The target was a plasmid stabilization protein from Rhodohalobacter.

Target sequence: MASREVIWTKTAAKQRRFILKYWVEKTGSSDFSLSLLYESEERIDQLLSHPYSGQKADYPDTRVLSLGHFSIFYKIIKNNIVITAFWDNRQDPKKLIKELRKEE

Starting antibody Fv, numbered sequentially along each chain: VH: EVQLLESGGGLVQPGGSLRLTCATSGFTLSTSVLSWVRQAPGKGLEWVSSYWGSLDSAYYADSVKGRFTISRDNSKSTLSLHMNSLRAEDSALYFCAKGELRKGESPPFDSWGQGTLVTVSS VL: DIQMTQSPSTLSASVGDRVTITCRASQSISNHLAWYQQKPGKAPKLLIYTASNLQSGVPSRFSGSGSGTEFTLTISSLQPDDFATYYCQHMDILSATFGQGTKVEIK

Folding the sequences together gives this model.
Amino acid sequence: MASREVIWTKTAAKQRRFILKYWVEKTGSSDFSLSLLYESEERIDQLLSHPYSGQKADYPDTRVLSLGHFSIFYKIIKNNIVITAFWDNRQDPKKLIKELRKEE
Amino acid sequence: EVQLLESGGGLVQPGGSLRLTCATSGFTLSTSVLSWVRQAPGKGLEWVSSYWGSLDSAYYADSVKGRFTISRDNSKSTLSLHMNSLRAEDSALYFCAKGELRKGESPPFDSWGQGTLVTVSS
Amino acid sequence: DIQMTQSPSTLSASVGDRVTITCRASQSISNHLAWYQQKPGKAPKLLIYTASNLQSGVPSRFSGSGSGTEFTLTISSLQPDDFATYYCQHMDILSATFGQGTKVEIK
Repeated sequence: MASREVIWTKTAAKQRRFILKYWVEKTGSSDFSLSLLYESEERIDQLLSHPYSGQKADYPDTRVLSLGHFSIFYKIIKNNIVITAFWDNRQDPKKLIKELRKEE
Repeated sequence: EVQLLESGGGLVQPGGSLRLTCATSGFTLSTSVLSWVRQAPGKGLEWVSSYWGSLDSAYYADSVKGRFTISRDNSKSTLSLHMNSLRAEDSALYFCAKGELRKGESPPFDSWGQGTLVTVSS
Repeated sequence: DIQMTQSPSTLSASVGDRVTITCRASQSISNHLAWYQQKPGKAPKLLIYTASNLQSGVPSRFSGSGSGTEFTLTISSLQPDDFATYYCQHMDILSATFGQGTKVEIK
């Protein structure tokens, strides 16, 4: 029986790492970044059992999880969860569409 | 059962290179933080490098940046430390250590290997 | 670049004594601090995580307290097995730092 996996695109992984680093540097503390990392892993892990639990996004074949001011965009490809963006919702929506196209 | 087994230590000349390997088993690699920590004879613990599985990212102490590279081979469940431009002050027992991402915590190093000895000497 | 300073560097004590070791961070680290015990020729062993949480299998005579910049490891009644070197450690996503260690010796 093949298990479902989580696959991070290079774009999405880079986006999350940048956000975590930014907040460590801005606050001088790892509190927020560790919380965000843990919460993002917990929410994504729930997709292994409930892959369609994210809302449908305004982008084809893409679903979204909300996490505070952040959104986690993903697709379901061959039973796998493919994380396509990790996004700060306060950024320009046109930049989001550009980033999602990179992962097609 | 969690297991960490270091190998690859030895005697090397200044300016030389060495590759340390940590064989891992008994835990989930994707949520783990794997680290190298060294201890010079008679001295305290010094963090060298960490690899964060969930981030696919490596981080280094300033004393080793540019000279050491940490990497993980998912297919073999091994962590490696490639050490270049070795100096006398790099002589130490090198431990592999594991932490696990937990809610509200920096990952403590809850499991350790026995260490592999590196001696840099003319 | 957070510095961790332990005191004292060496401590002489007798079995039954209450032992206190302090660790000071150069800037606030909230509660992101762990304590380790190391005996000669052995790997370190985790005692306390998140400043005050006792690791599974560690005797209840060990306790940790503090937040921000000042942290304390306490051994309420020292036992023969407790003669060792103790390290505090802070870790964030970018780096980790150990204190210089406190050696607890038999008086």

All structures and binding effects described here were predicted by computation rather than measured in a laboratory.

## Variant 1: VL S30R and D92Y

With VL S30R and D92Y, predicted affinity decreased relative to the starting design, which remained the baseline. VL Ser30 in CDR-L1 had hydrogen-bonded to target Asp31, while VL Asp92 in CDR-L3 had only grazed target Val24 and Ser30. The variant could not be placed reliably, so crowding by the larger side chains was only a possible explanation.

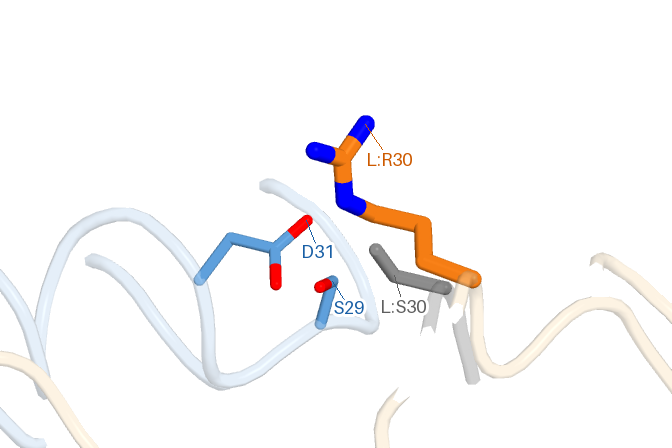
VL S30R overlaid on the baseline pose, with the old side chain gray, the new one orange, and target Ser29 and Asp31 blue. Throughout, dashed lines are the polar contacts of just the one model drawn; a bond that most other predictions lack is treated as absent in the text.

## Variant 2: VH E105N and VL S30L

Pairing VH E105N with VL S30L had a negative predicted effect. VH Glu105 in CDR-H3 had made marginal contact with target Leu34. The new geometry was uncertain, but leucine has no hydroxyl to offer target Asp31, so losing the VL Ser30 hydrogen bond may have contributed.

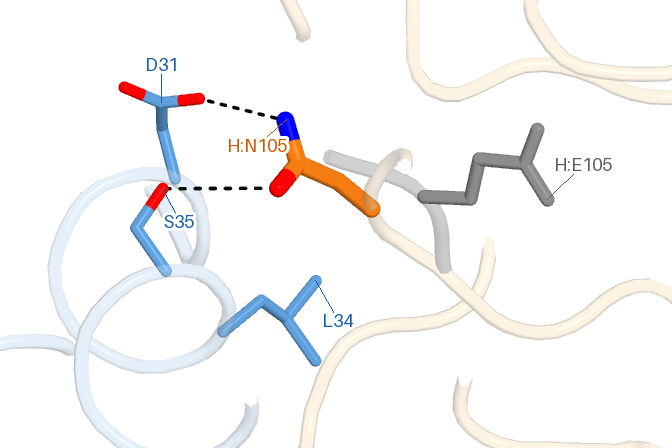
VH E105N with target Asp31, Leu34 and Ser35.

## Variant 3: VH S57I and R102S

The variant carrying VH S57I and R102S was predicted to bind worse. VH Ser57 in CDR-H2 had hydrogen-bonded to target Arg17, and VH Arg102 in CDR-H3 had brushed target Tyr38. Branched isoleucine may have fitted poorly in the serine's place, but no dependable pose was available to check this.

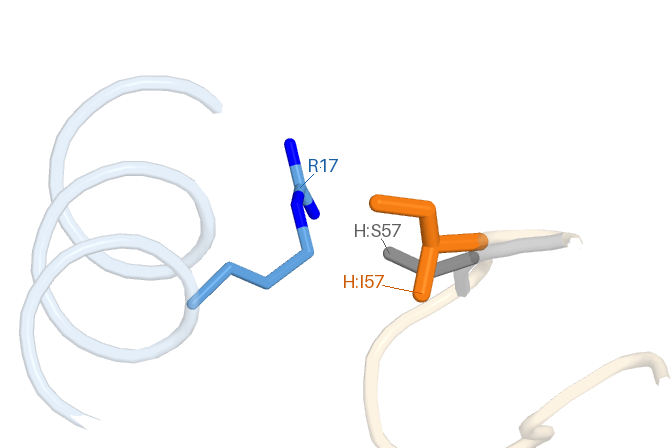
VH S57I overlaid on the baseline pose, with target Arg17.

## Variant 4: VH D56F and F109M

After VH D56F and F109M, the modelled interface improved, and this variant became the baseline. In CDR-H2, VH Asp56 had scarcely reached target Arg17, whereas the new phenylalanine rested against target Trp8, a strand residue. Bringing two aromatic side chains together can bury considerable nonpolar surface. VH position 109 in CDR-H3 had no consistent target contact before or after, making D56F the likelier contributor, although it was not tested alone.

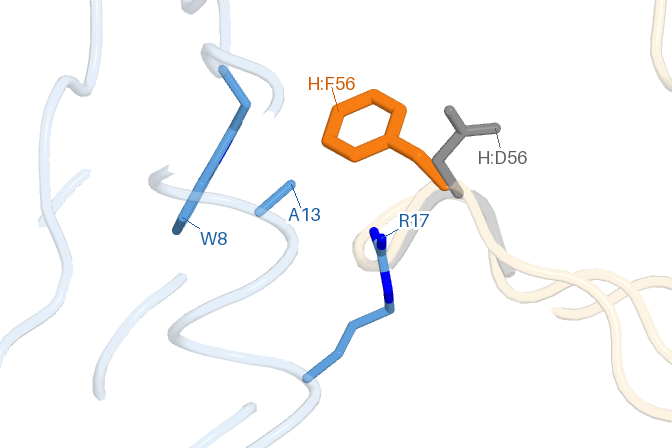
VH D56F with target Trp8, Ala13 and Arg17.

## Variant 5: VH S54N and S57A

Adding VH S54N and S57A in CDR-H2 increased predicted affinity, and both mutations joined the baseline. VH Asn54 kept the serine's backbone hydrogen bond to target Arg16 and its packing against target Glu41, and added a hydrogen bond to that glutamate. An amide reaches farther than a serine hydroxyl and is a natural donor for a carboxylate.

VH Ser57 had been lying against target Arg17, which the alanine only skimmed. The new bond may have outweighed that reduced contact, but the two effects were not separated.

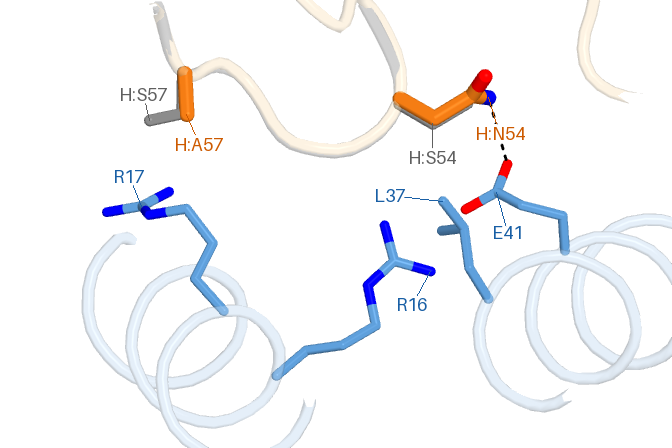
VH S54N and S57A with target Arg16, Arg17, Leu37 and Glu41.

## Variant 6: VH N54E and F56E

VH N54E and F56E made the modelled interaction much weaker. Both glutamates formed salt bridges, VH Glu54 with target Arg16 and VH Glu56 with target Arg17, and they lay against target Leu37 and Arg17, respectively. However, VH Glu54 sat near the like charge of target Glu41, and the aromatic contact with target Trp8 disappeared.

The pose also shifted: VH Trp52 and Leu55 lost their packing against target Leu37, and VL Ser30 lost its bond to target Asp31. The salt bridges apparently could not compensate for the repulsion and lost contacts.

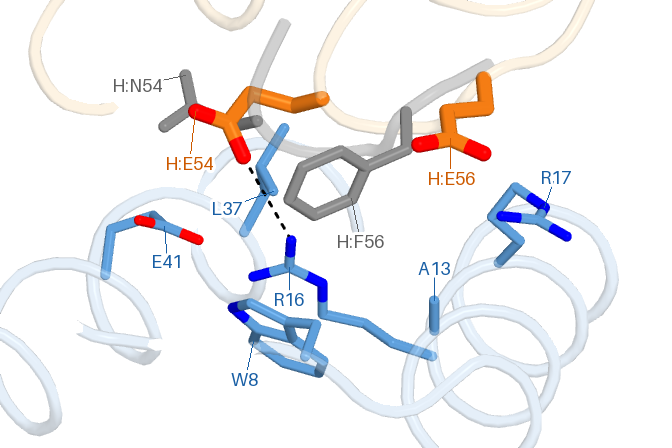
VH N54E and F56E with target Trp8, Ala13, Arg16, Arg17, Leu37 and Glu41.

## Variant 7: VL S30G and D92R

Predicted affinity decreased sharply with VL S30G and D92R. Glycine removed the hydroxyl available to target Asp31, and arginine put a long, positive side chain where aspartate had lightly touched target Val24 and Ser30. Either could have mattered, as the variant's placement was unresolved.

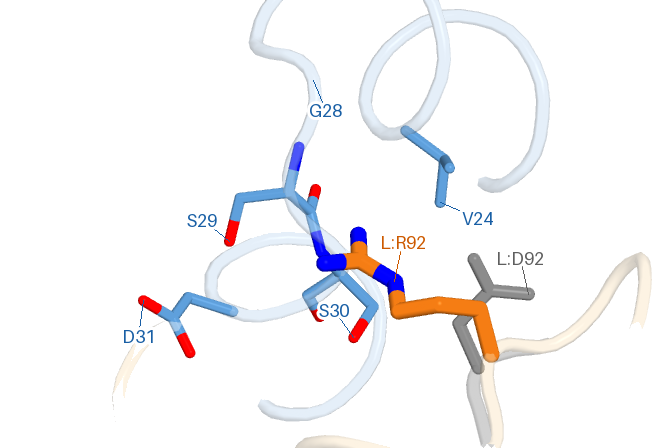
VL D92R overlaid on the baseline pose, with target Val24, Gly28, Ser29, Ser30 and Asp31.

## Variant 8: VH N54E and VL S30H

The combination of VH N54E and VL S30H was predicted to bind far worse. VL His30 preserved the hydrogen bond to target Asp31 and added packing there. VH Glu54 kept the backbone bond to target Arg16 and stayed against target Glu41, but the hydrogen bond to that glutamate gave way to a meeting of negative charges. Since this also happened in variant 6, repulsion was the most plausible cause.

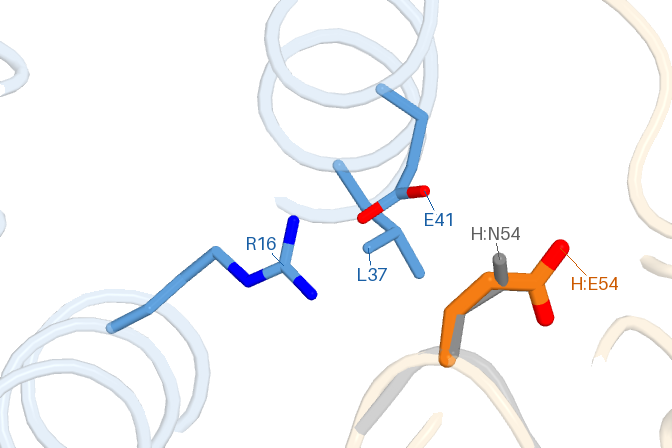
VH N54E with target Arg16, Leu37 and Glu41.

## Variant 9: VL I93Y and L94Y

With VL I93Y and L94Y in CDR-L3, the modelled interface deteriorated markedly. VL Ile93 had nestled among target Leu20, Ser33 and Leu34. Its replacement kept target Leu20, reached Val24 and hydrogen-bonded to the backbone of Lys21, but left Ser33 and Leu34. VL Tyr94 retained the leucine's contact with target Val24 while losing Lys21. The larger, more polar rings seemed to fit this helical surface less well.

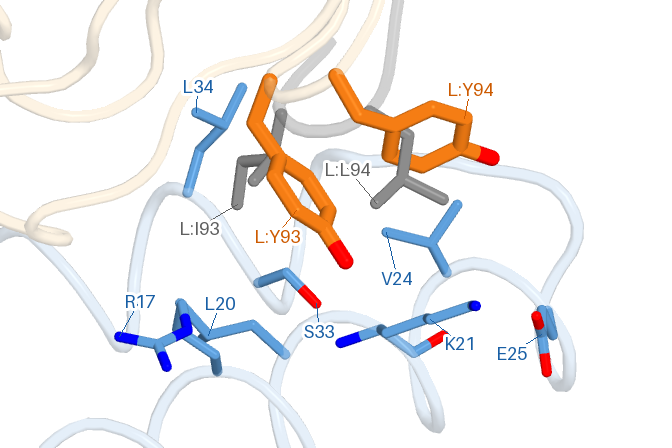
VL I93Y and L94Y with target Arg17, Leu20, Lys21, Val24, Glu25, Ser33 and Leu34.

## Variant 10: VH N54Y and VL I93E

The predicted effect of VH N54Y with VL I93E was strongly negative. No trustworthy pose emerged, leaving only chemical inference. A bulky ring replaced the amide bonded to target Glu41, and a carboxylate, which is costly to bury, replaced the isoleucine beside target Leu20 and Leu34.

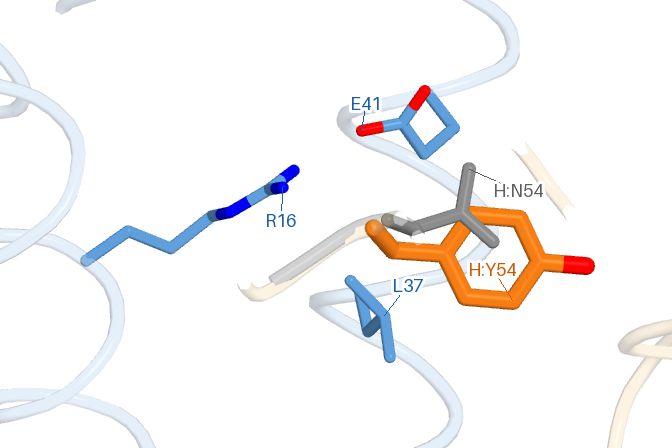
VH N54Y with target Arg16, Leu37 and Glu41.

## Variant 11: VH L55I and R102A

VH L55I and R102A brought a large decrease in predicted affinity. VH Leu55 in CDR-H2 had fitted against target Arg17, Leu20 and Leu37, with a backbone hydrogen bond to that arginine, whereas VH Arg102 had hardly contacted target Tyr38. Isoleucine branches closer to the backbone and may have spoiled the fit, though the new contacts were uncertain and a cost from R102A could not be excluded.

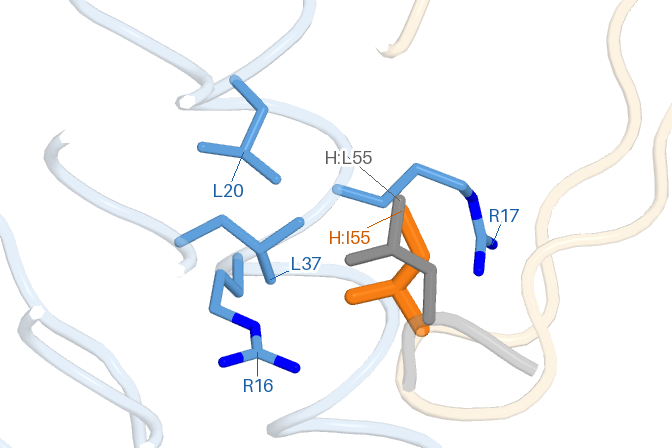
VH L55I with target Arg16, Arg17, Leu20 and Leu37.

## Variant 12: VH L55T and K103T

The modelled interaction became far weaker with VH L55T and K103T. Threonine offered less nonpolar surface than VH Leu55 had presented to target Leu20 and Leu37. It was also shorter than VH Lys103 in CDR-H3, which had leaned on target Tyr38. Lost packing was plausible at both sites, but the complex was too uncertain to show it.

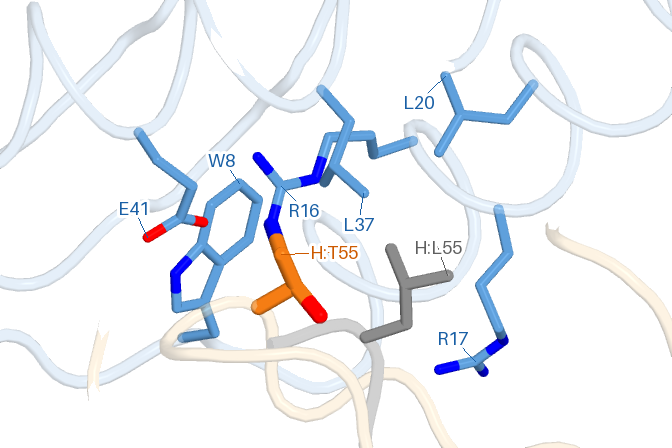
VH L55T with target Trp8, Arg16, Arg17, Leu20, Leu37 and Glu41.

## Variant 13: VH N54F and K103E

Carrying VH N54F and K103E, the antibody was predicted to bind much worse. Phenylalanine could not reproduce the amide's hydrogen bond to target Glu41, and glutamate shortened the side chain beside target Tyr38 while reversing its charge. Without a reliable binding geometry, neither explanation could be confirmed.

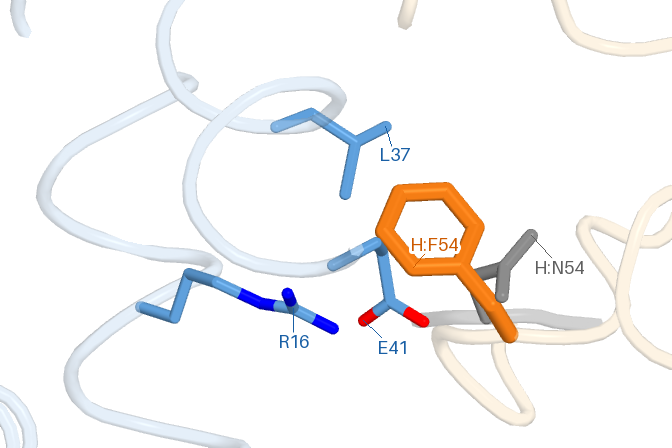
VH N54F overlaid on the baseline pose, with target Arg16, Leu37 and Glu41.

## Variant 14: VH L55P and F56M

The modelled interface deteriorated severely after VH L55P and F56M. Proline restricts the backbone and lacks an amide hydrogen, so it may have distorted the loop where VH Leu55 had bonded to target Arg17. Methionine also removed the ring that had met target Trp8. Where the new side chains settled remained unclear.

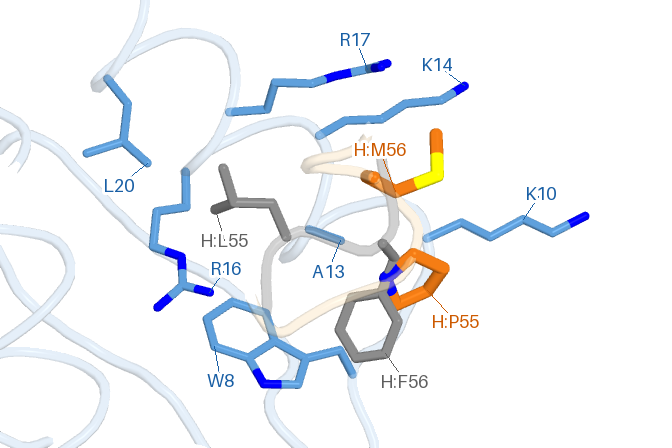
VH L55P and F56M with target Trp8, Lys10, Ala13, Lys14, Arg16, Arg17 and Leu20.

## Variant 15: VL N31K and L94F

VL N31K and L94F made the modelled interaction stronger than in the variant 5 baseline, and both were kept. VL Phe94 contacted target Lys21 and Val24 as leucine had, while VL position 31 in CDR-L1 made no persistent target contact in either form. The unchanged partners did not explain the gain. Phenylalanine may have covered them more fully, without the hydroxyl of the tyrosine in variant 9, but neither ring was tested alone.

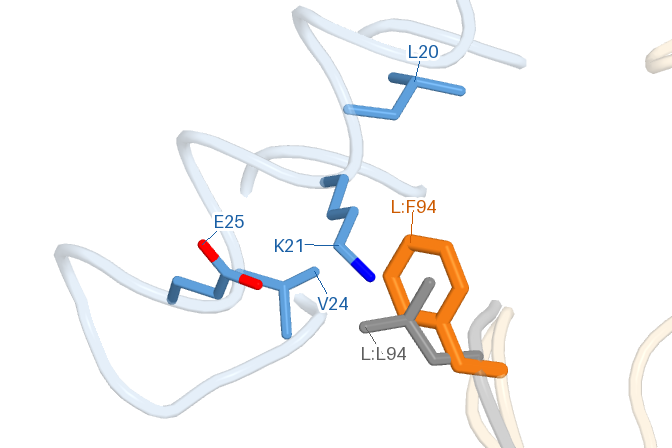
VL L94F with target Leu20, Lys21, Val24 and Glu25.

## The resulting design

Variant 15 was the best overall and was predicted to bind far better than the starting antibody. It carried VH S54N, D56F, S57A and F109M, plus VL N31K and L94F.

Final sequence: VH: EVQLLESGGGLVQPGGSLRLTCATSGFTLSTSVLSWVRQAPGKGLEWVSSYWGNLFAAYYADSVKGRFTISRDNSKSTLSLHMNSLRAEDSALYFCAKGELRKGESPPMDSWGQGTLVTVSS VL: DIQMTQSPSTLSASVGDRVTITCRASQSISKHLAWYQQKPGKAPKLLIYTASNLQSGVPSRFSGSGSGTEFTLTISSLQPDDFATYYCQHMDIFSATFGQGTKVEIK

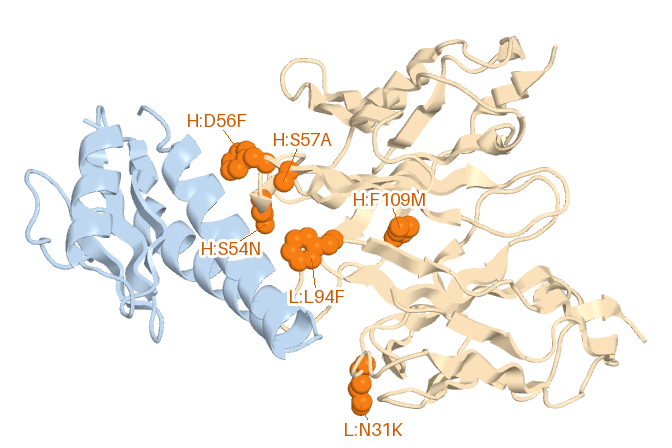
The whole final complex, with the target pale blue, the binder pale orange and side chains that differ from the start as orange spheres.

The predictions favored nonpolar coverage of the target's helices. VH Trp52, Leu55 and Leu101 and VL Ile93 together covered target Leu20, Leu34, Leu37 and Tyr38, with VH Lys103 also against that tyrosine. Phenylalanine suited VH position 56, beside target Trp8, and VL position 94, beside target Lys21 and Val24.

Among polar contacts, the favored design retained the VL His32 hydrogen bond to target Asp31 and placed neutral VH Asn54 against target Glu41, with a backbone bond to target Arg16. The hydrogen bonds from VH Asn54 to target Glu41 and from VL Ser30 to target Asp31 were not evident in the final model, so neither appeared essential.

Although mutations were always tested in pairs, the predictions argued against glutamate or large rings at VH position 54, against replacing VH Leu55, VH Lys103, VL Ser30 or VL Ile93 with the residues tried, and against trading hydrophobic packing for salt bridges to the target's arginines.